A binder for this site on a glycosyltransferase family 2 protein from Fibrobacter sp. had two chemical needs to meet together: pairing with the hydrogen-bonding edges of β-strands, and covering the greasy side chains between those strands and nearby helices. Charged groups lined the rim. All structures and binding effects described here were computed, and only experiments could confirm them.

Target: MDDLKVSVIVPVYNVERYLDRCVGSIVGQTYKNLEIILVDDGSPDKSPEMCDVWAKKDARIKVIHKKNGGLGDARNAGLDVASGDLIGFVDSDDWCEPTMYEKMIASYKEHRMPVVVCDVWVDWENGWPSEKKCFGEGSVSWNRI

Starting 71-residue minibinder: DNYYDEKVTVTLIFDEETGDYAEIRYDFEESGIYLIIYLYKENGKWRMEVESNIDDEDFIRKYFNFIFLKR

Co-folded model of the target and the binder:
């Protein structure tokens, strides 16, 4: 059983074409202990209604409807209501590999680092299979302040 | 053969004494782009801010793939 709750904050603006894939990928995660916070940033398209439909389908989903203030304002609105032990973000025009949160939580438990960063999937326009963007090809350092 | 990927240096900064501050800094080595995601407590609430030397929100938002400990 998944013992740590992750609040997943999803800013939503003008993403009616992508929102179902994004939210579906979060709902379908192998890690189940999620609070999913969809922050409608005054979206002018169908996205606000789509958020409300998703909230009826999955009890883990909460929706905030707010006046447009930009992605940063939307992320902070989600932070204000997040109740999880950990906080994560997912861009509403993107999607998550099914085991993304399971792997991040496993890394958190193993290393106990206050921040865990994961790779993202890259879709190629030339029809090549999706692939992860390689996070680990750079260098990582810690600086104490 | 990853022609479009740029080597990026990721720096994680954390105030271990308070637990009230963290940064995730991305430095893109070829383009000179930098992106800093600030996470800090202000008046008991977590806030997030972003600093970058570019004004491309579509680019910036791709780097929010992290989780952090809420305390």
């Amino acid at each position: 059983m998944d013992d740590l709750k992750v609040s997943v904050i999803v800013p939503v603006y003008n993403v009616e074409r992508y929102l179902d894939r994004c939210v579906g990928s979060i709902v379908g995660q192998t890690y189940k202990n999620l609070e999913i916070i969809l922050v409608d940033d005054g979206s002018p398209d169908k996205s606000p209604e789509m958020c409300d439909v998703w909230a009826k389908k999955d009890a883990r989903i909460k929706v905030i409807h707010k006046k447009n203030g930009g992605l940063g304002d939307a992320r902070n609105a989600g932070l204000d209501v997040a109740s999880g032990d950990l906080i994560g973000f997912v861009d509403s025009d993107d999607w998550c590999e099914p085991t993304m949160y399971e792997k991040m939580i496993a890394s958190y438990k193993e290393h106990r680092m206050p921040v865990v960063v994961c790779d993202v999937w890259v879709d190629w326009e030339n029809g090549w299979p999706s692939e992860k963007k390689c996070f680990g090809e750079g260098s990582v350092s810690w600086n104490r302040i | 053969d990853n022609y479009y990927d740029e080597k990026v240096t990721v720096t994680l900064i954390f105030d271990e004494e308070t637990g009230d501050y963290a940064e995730i800094r991305y430095d893109f080595e070829e383009s000179g782009i930098y992106l800093i995601i600030y996470l800090y407590k202000e008046n008991g609430k977590w806030r997030m801010e972003v600093e970058s030397n570019i004004d491309d929100e579509d680019f910036i938002r791709k780097y929010f793939n992290f989780i952090f400990l809420k305390r």

Residues numbered 75 and above belong to the target, and lower numbers belong to the binder unless stated otherwise. Each trial was compared with the reference, the best design up to that point, which stayed in place unless outranked.

## Trial 1

L12→M, Y21→L and F68→L together ranked lower. In the reference, L12 on strand 1 touched V140 and W142, F68 on strand 5 covered L79, I87, F89 and V115, and Y21 had no consistent partner. Losing the F68 ring may have mattered, but the variant could not be placed reliably.

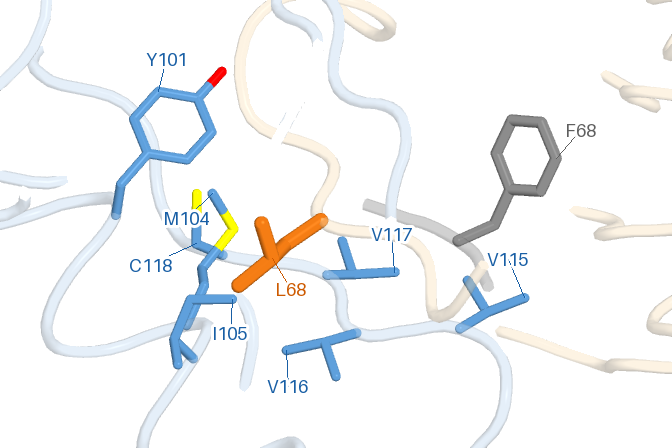
F68→L, with the variant overlaid on the earlier pose near target Y101, M104 and V115–C118; the old side chain is gray, the new one orange and the target blue. In every panel, a dashed line is a polar contact in that particular model; a bond that most other predictions lack is treated as absent in the text.

## Trial 2

The loop mutations K7→T and K70→M were predicted to be harmless. Position 7 stayed free of the target. M70 traded lysine's hydrogen bond to the A82 backbone for nonpolar contact, while keeping the I87 contact and backbone pairing with D85. The lysine's charge thus seemed dispensable.

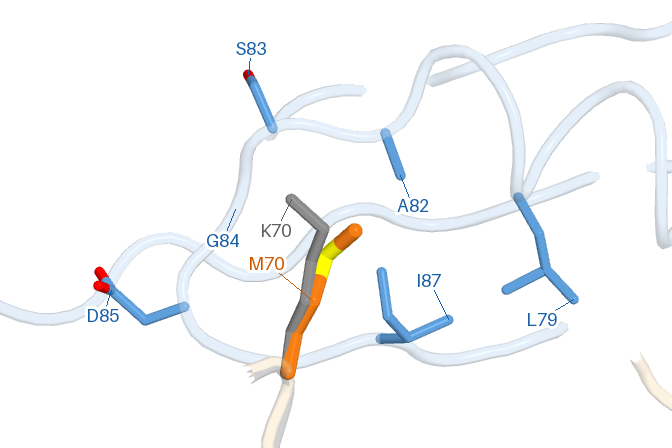
K70→M beside target A82, D85 and I87.

## Trial 3

E16→K, F66→L and L69→F were expected to reduce affinity. The charge reversal removed E16's salt bridge with R144, and the pose shifted. L66 left F89, V115 and V117 for C118–V120, while F69 moved from Y108 and P114 into F68's former site. Either the lost charge pair or the slipped strand could have been responsible.

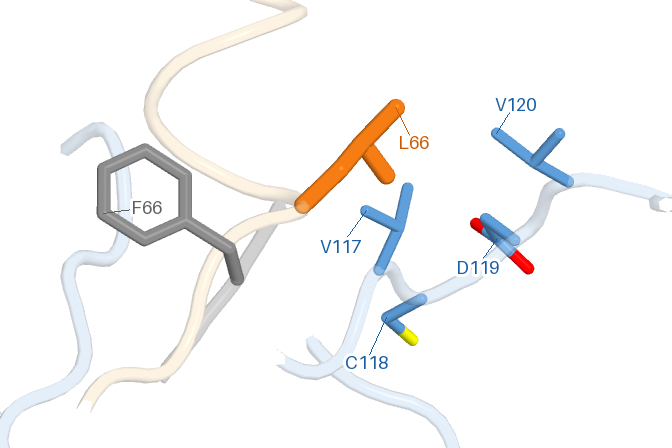
F66→L near target V117–V120, with the old binder overlaid on the new pose.

## Trial 4

With V10→F and F64→L, the ranking was essentially unchanged. Position 10 exchanged F135 for V117, V140 and W142, and paired its backbone with S139 and S141. In the loop before strand 5, L64 kept R75 but lost F89. Gains and losses may have cancelled.

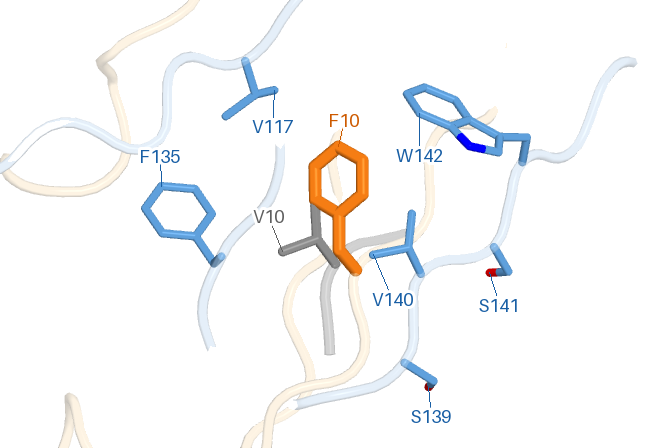
V10→F among target V117, F135 and S139–W142.

## Trial 5

L12→V with I67→P was predicted to be very harmful, and no reliable pose emerged. I67 had nestled among L86, I87, Y101, M104 and V116, pairing with the V116 backbone. Proline lacks an amide hydrogen and distorts strands, which made it a likely culprit, although the shorter V12 could have contributed.

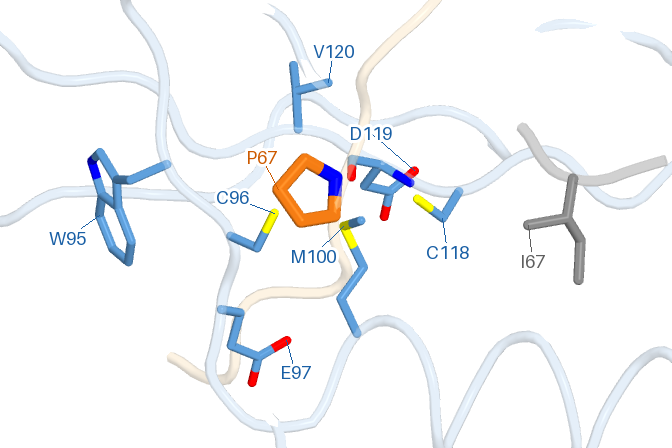
I67→P near target W95–E97, M100 and C118–V120, with the variant overlaid on the earlier pose.

## Trial 6

The combination F64→A, F68→Y and L69→M ranked lower. Alanine scarcely reached R75 and F89, which F64 had covered. The pose shifted, carrying Y68 toward Y101, where it formed a hydrogen bond, while M69 took over the pairing with I87. The new bond apparently did not repay the disturbed packing.

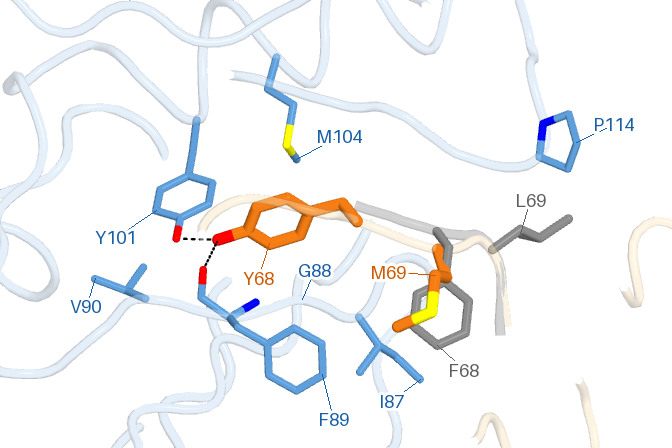
F68→Y and L69→M near target I87, F89, Y101 and M104.

## Trial 7

I13→T and M48→L were expected to enhance affinity, and both were carried forward. On strand 4, L48 retained methionine's F89 contact and backbone bond to N76. I13 had only grazed N143 and I145, and T13 had no steady partner. The contacts did not explain the gain.

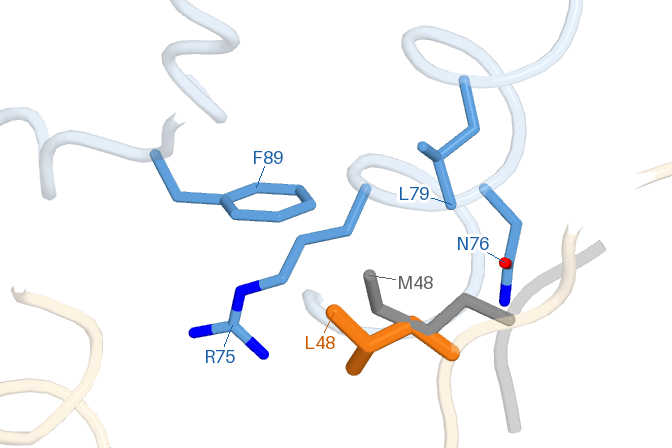
M48→L beside target R75, N76, L79 and F89.

## Trial 8

I67→T and L69→I were predicted to be harmful. Both strand 5 positions kept their backbone bonds, and I69 added L86 and Y108. T67, however, lost Y101 and brought a hydroxyl into a largely nonpolar pocket, plausibly at a cost in desolvation.

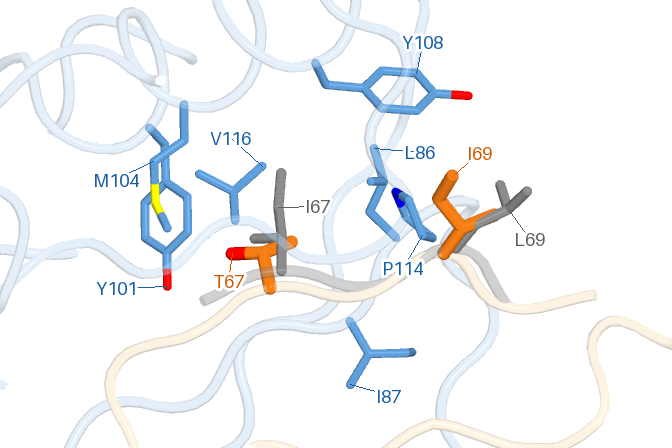
I67→T and L69→I near target L86, Y101, M104, Y108 and P114.

## Trial 9

A large reduction in affinity was expected from E57→Y with F64→S. In helix 1, Y57 lost the glutamate's contact with target L71. S64 hydrogen-bonded to R75 but left F89, suggesting that a small polar group was a poor substitute for the ring. Strand 1 also changed partners, complicating the attribution.

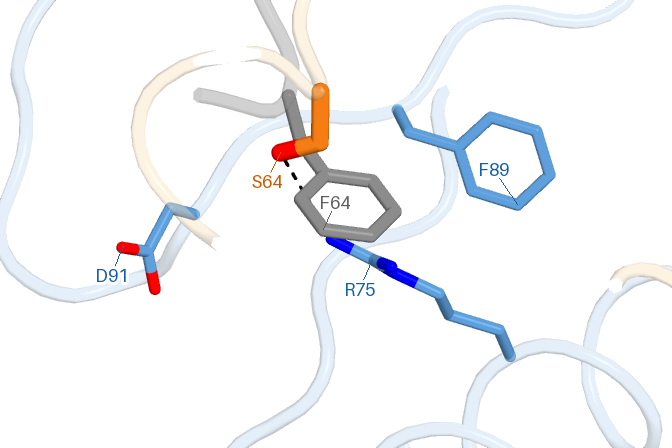
F64→S beside target R75, F89 and D91.

## Trial 10

L12→M and F28→Q ranked lower. In this reference, L12 lay against V117 and F135–E137 and paired with G138; M12 instead met V115 and V140 and paired with S141. On strand 2, Q28 lost the ring's contact with R144, so the cost could have arisen at either position.

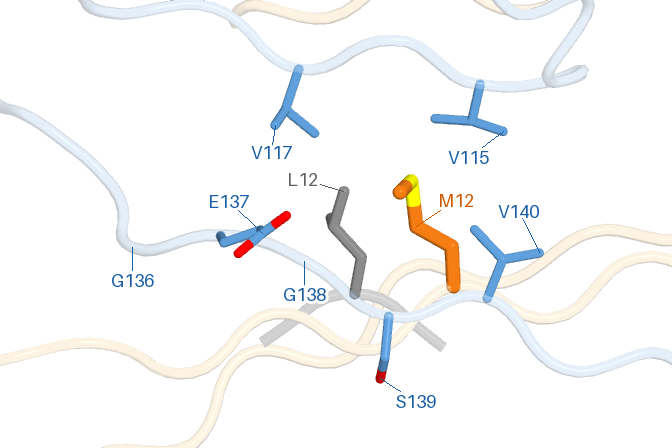
L12→M near target V115, V117 and G136–V140.

## Trial 11

Together, F64→L, I67→V and F68→Y ranked far lower. The pose shifted: L64 lost F89, the shorter V67 lost I87, and Y68 lost side-chain contact with L79, I87 and F89. Backbone pairing at 67 and 68 survived, suggesting that it could not make up for thinner hydrophobic packing.

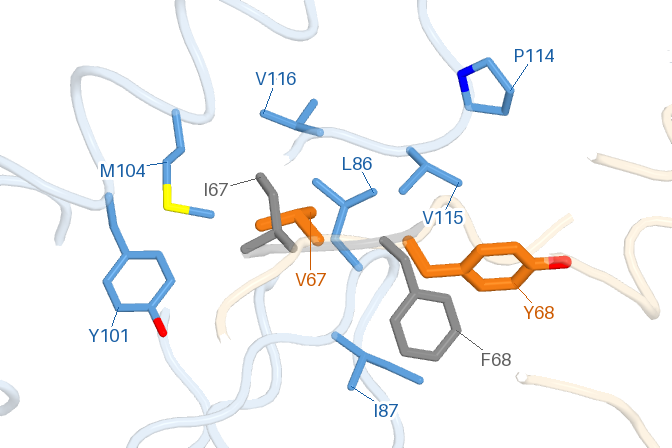
I67→V and F68→Y near target L86, I87, Y101, M104 and V115.

## Trial 12

F28→S, K45→W and I67→F were predicted to be strongly harmful. S28 lost R144, while W45 leaned on D80, which lysine had only brushed. F67 reached I105 but gave up I87 and Y101. The rigid ring may have fitted the pocket poorly, though its effect was not isolated.

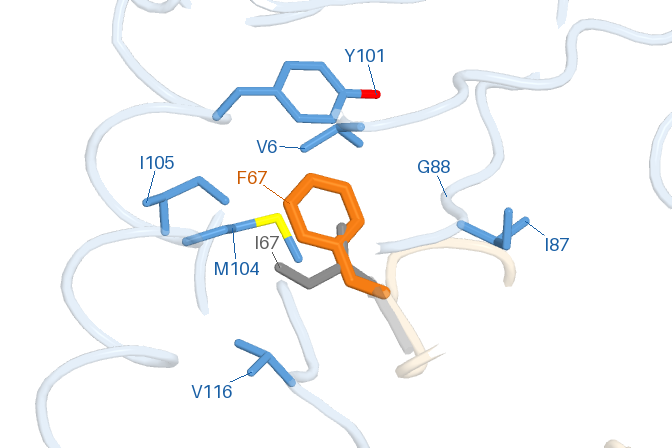
I67→F near target I87, Y101, M104, I105 and V116.

## Trial 13

L35→I and R61→K ranked higher and entered the reference. Position 35, on strand 3, had no lasting target contact with either side chain. K61 in helix 1 still touched D91 and formed a salt bridge with D93, but lacked arginine's bridge to D91. These contacts left the improvement unexplained.

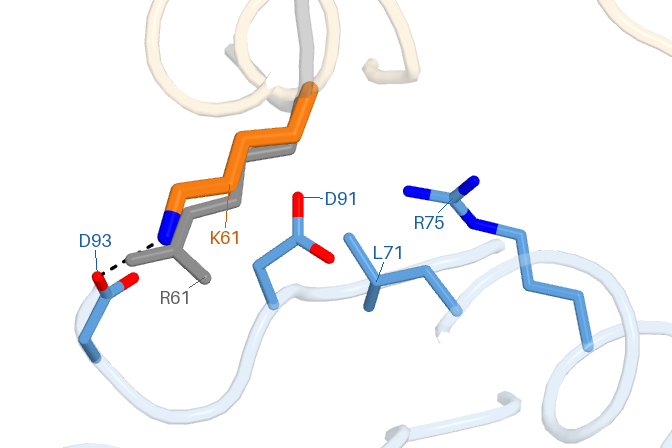
R61→K near target L71, R75, D91 and D93.

## Trial 14

K45→G with I67→T was expected to reduce affinity. Glycine removed only a marginal D80 contact, although its flexibility could have weakened strand 4. T67 kept its backbone bond but lost side-chain contact with L86 and V116, again consistent with a pocket that preferred a larger aliphatic residue.

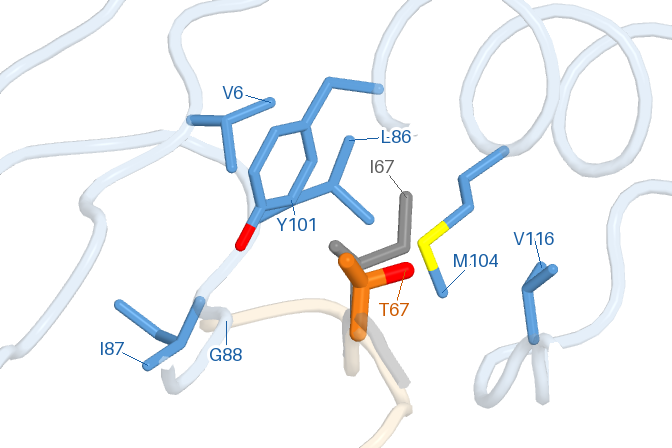
I67→T near target L86, I87, Y101, M104 and V116.

## Trial 15

D5→H, V8→T and A22→I were predicted to be helpful, and all were kept. Position 5 stayed clear of the target, and T8 shed a faint F135 contact. On strand 2, I22 reached P114 and V115, whereas alanine had just skimmed V115. T13 also gained a hydrogen bond to N143, and F14 contacted R144 and paired with I145. Fuller packing and longer strand pairing were plausible contributors.

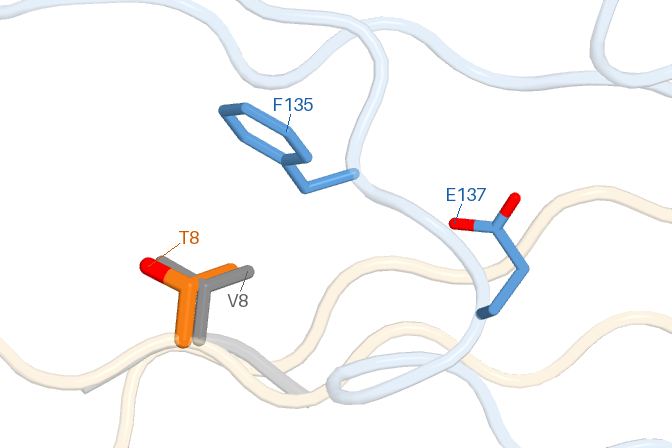
V8→T near target F135 and E137.

## Trial 16

F66→W and I67→L left the ranking about level. W66 kept F89 and V117 but lost V115. L67 retained L86, Y101, M104 and the V116 backbone bond, exchanging I87 and I105 for target V6. Preserving an aromatic at 66 and a similarly sized aliphatic at 67 apparently sufficed.

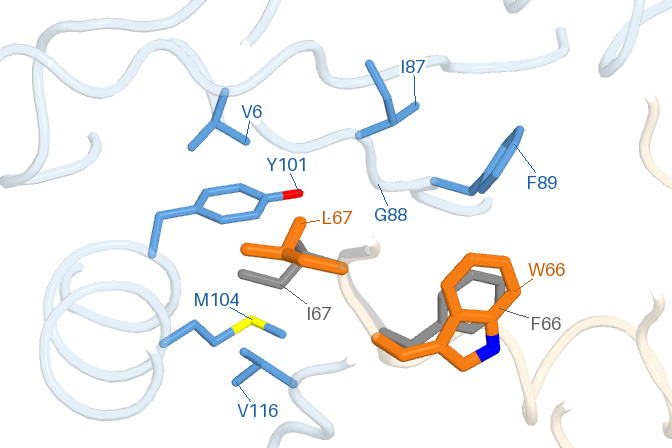
F66→W and I67→L near target V6, F89, Y101, M104 and V116.

## Trial 17

L12→F, T13→N and F66→I were predicted to be harmful. F12 added V117 to leucine's partners, V115, V140 and W142. N13 still hydrogen-bonded to N143 but lost threonine's packing against N143 and I145, while I66 lost V115. E16's backbone bond to I145 also disappeared, and these losses may have outweighed the gain.

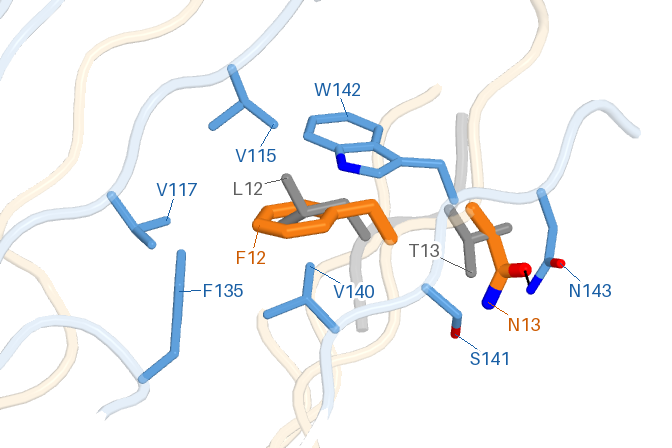
L12→F and T13→N near target V115, V117 and V140–N143.

## What the predictions favored

The best design came from trial 15 and carried D5→H, V8→T, I13→T, A22→I, L35→I, M48→L and R61→K. It ranked far higher than the start, with a confidently predicted interface.

Final design: DNYYHEKTTVTLTFDEETGDYIEIRYDFEESGIYIIIYLYKENGKWRLEVESNIDDEDFIKKYFNFIFLKR

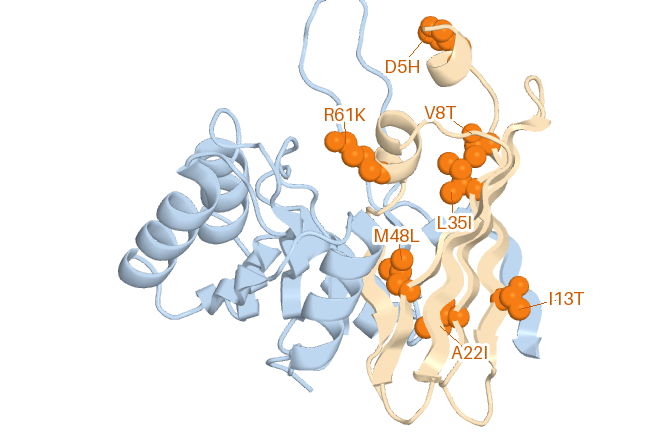
The final complex, with the target pale blue, the binder pale orange and the side chains that differ from the start as orange spheres.

Because mutations came in groups, preferences at single positions remained inferences. The predictions favored an intact strand 5, paired with the backbones of P114, V116 and I87 and lined with hydrophobic side chains. That meant an aromatic at 66 over F89 and V117, isoleucine or leucine at 67 against Y101 and M104, phenylalanine at 68 between L79, I87, F89 and V115, and leucine at 69 by Y108 and P114.

They also favored strand 1 running along S141–I145, with L12 and F14 against W142 and I22 covering P114 and V115 nearby. F64 and L48 covered R75 and F89, although leucine at 64 was tolerated in one combination. At the rim, the best design matched charges: E16 with R144, R47 with D80, and K61 with D93.

The changes to avoid, each seen only in lower-ranking combinations, were proline, threonine, valine or phenylalanine at 67, aliphatic residues at 66, small residues at 64, charge reversal at 16, and the replacements tried for L12, F28, F68 and L69.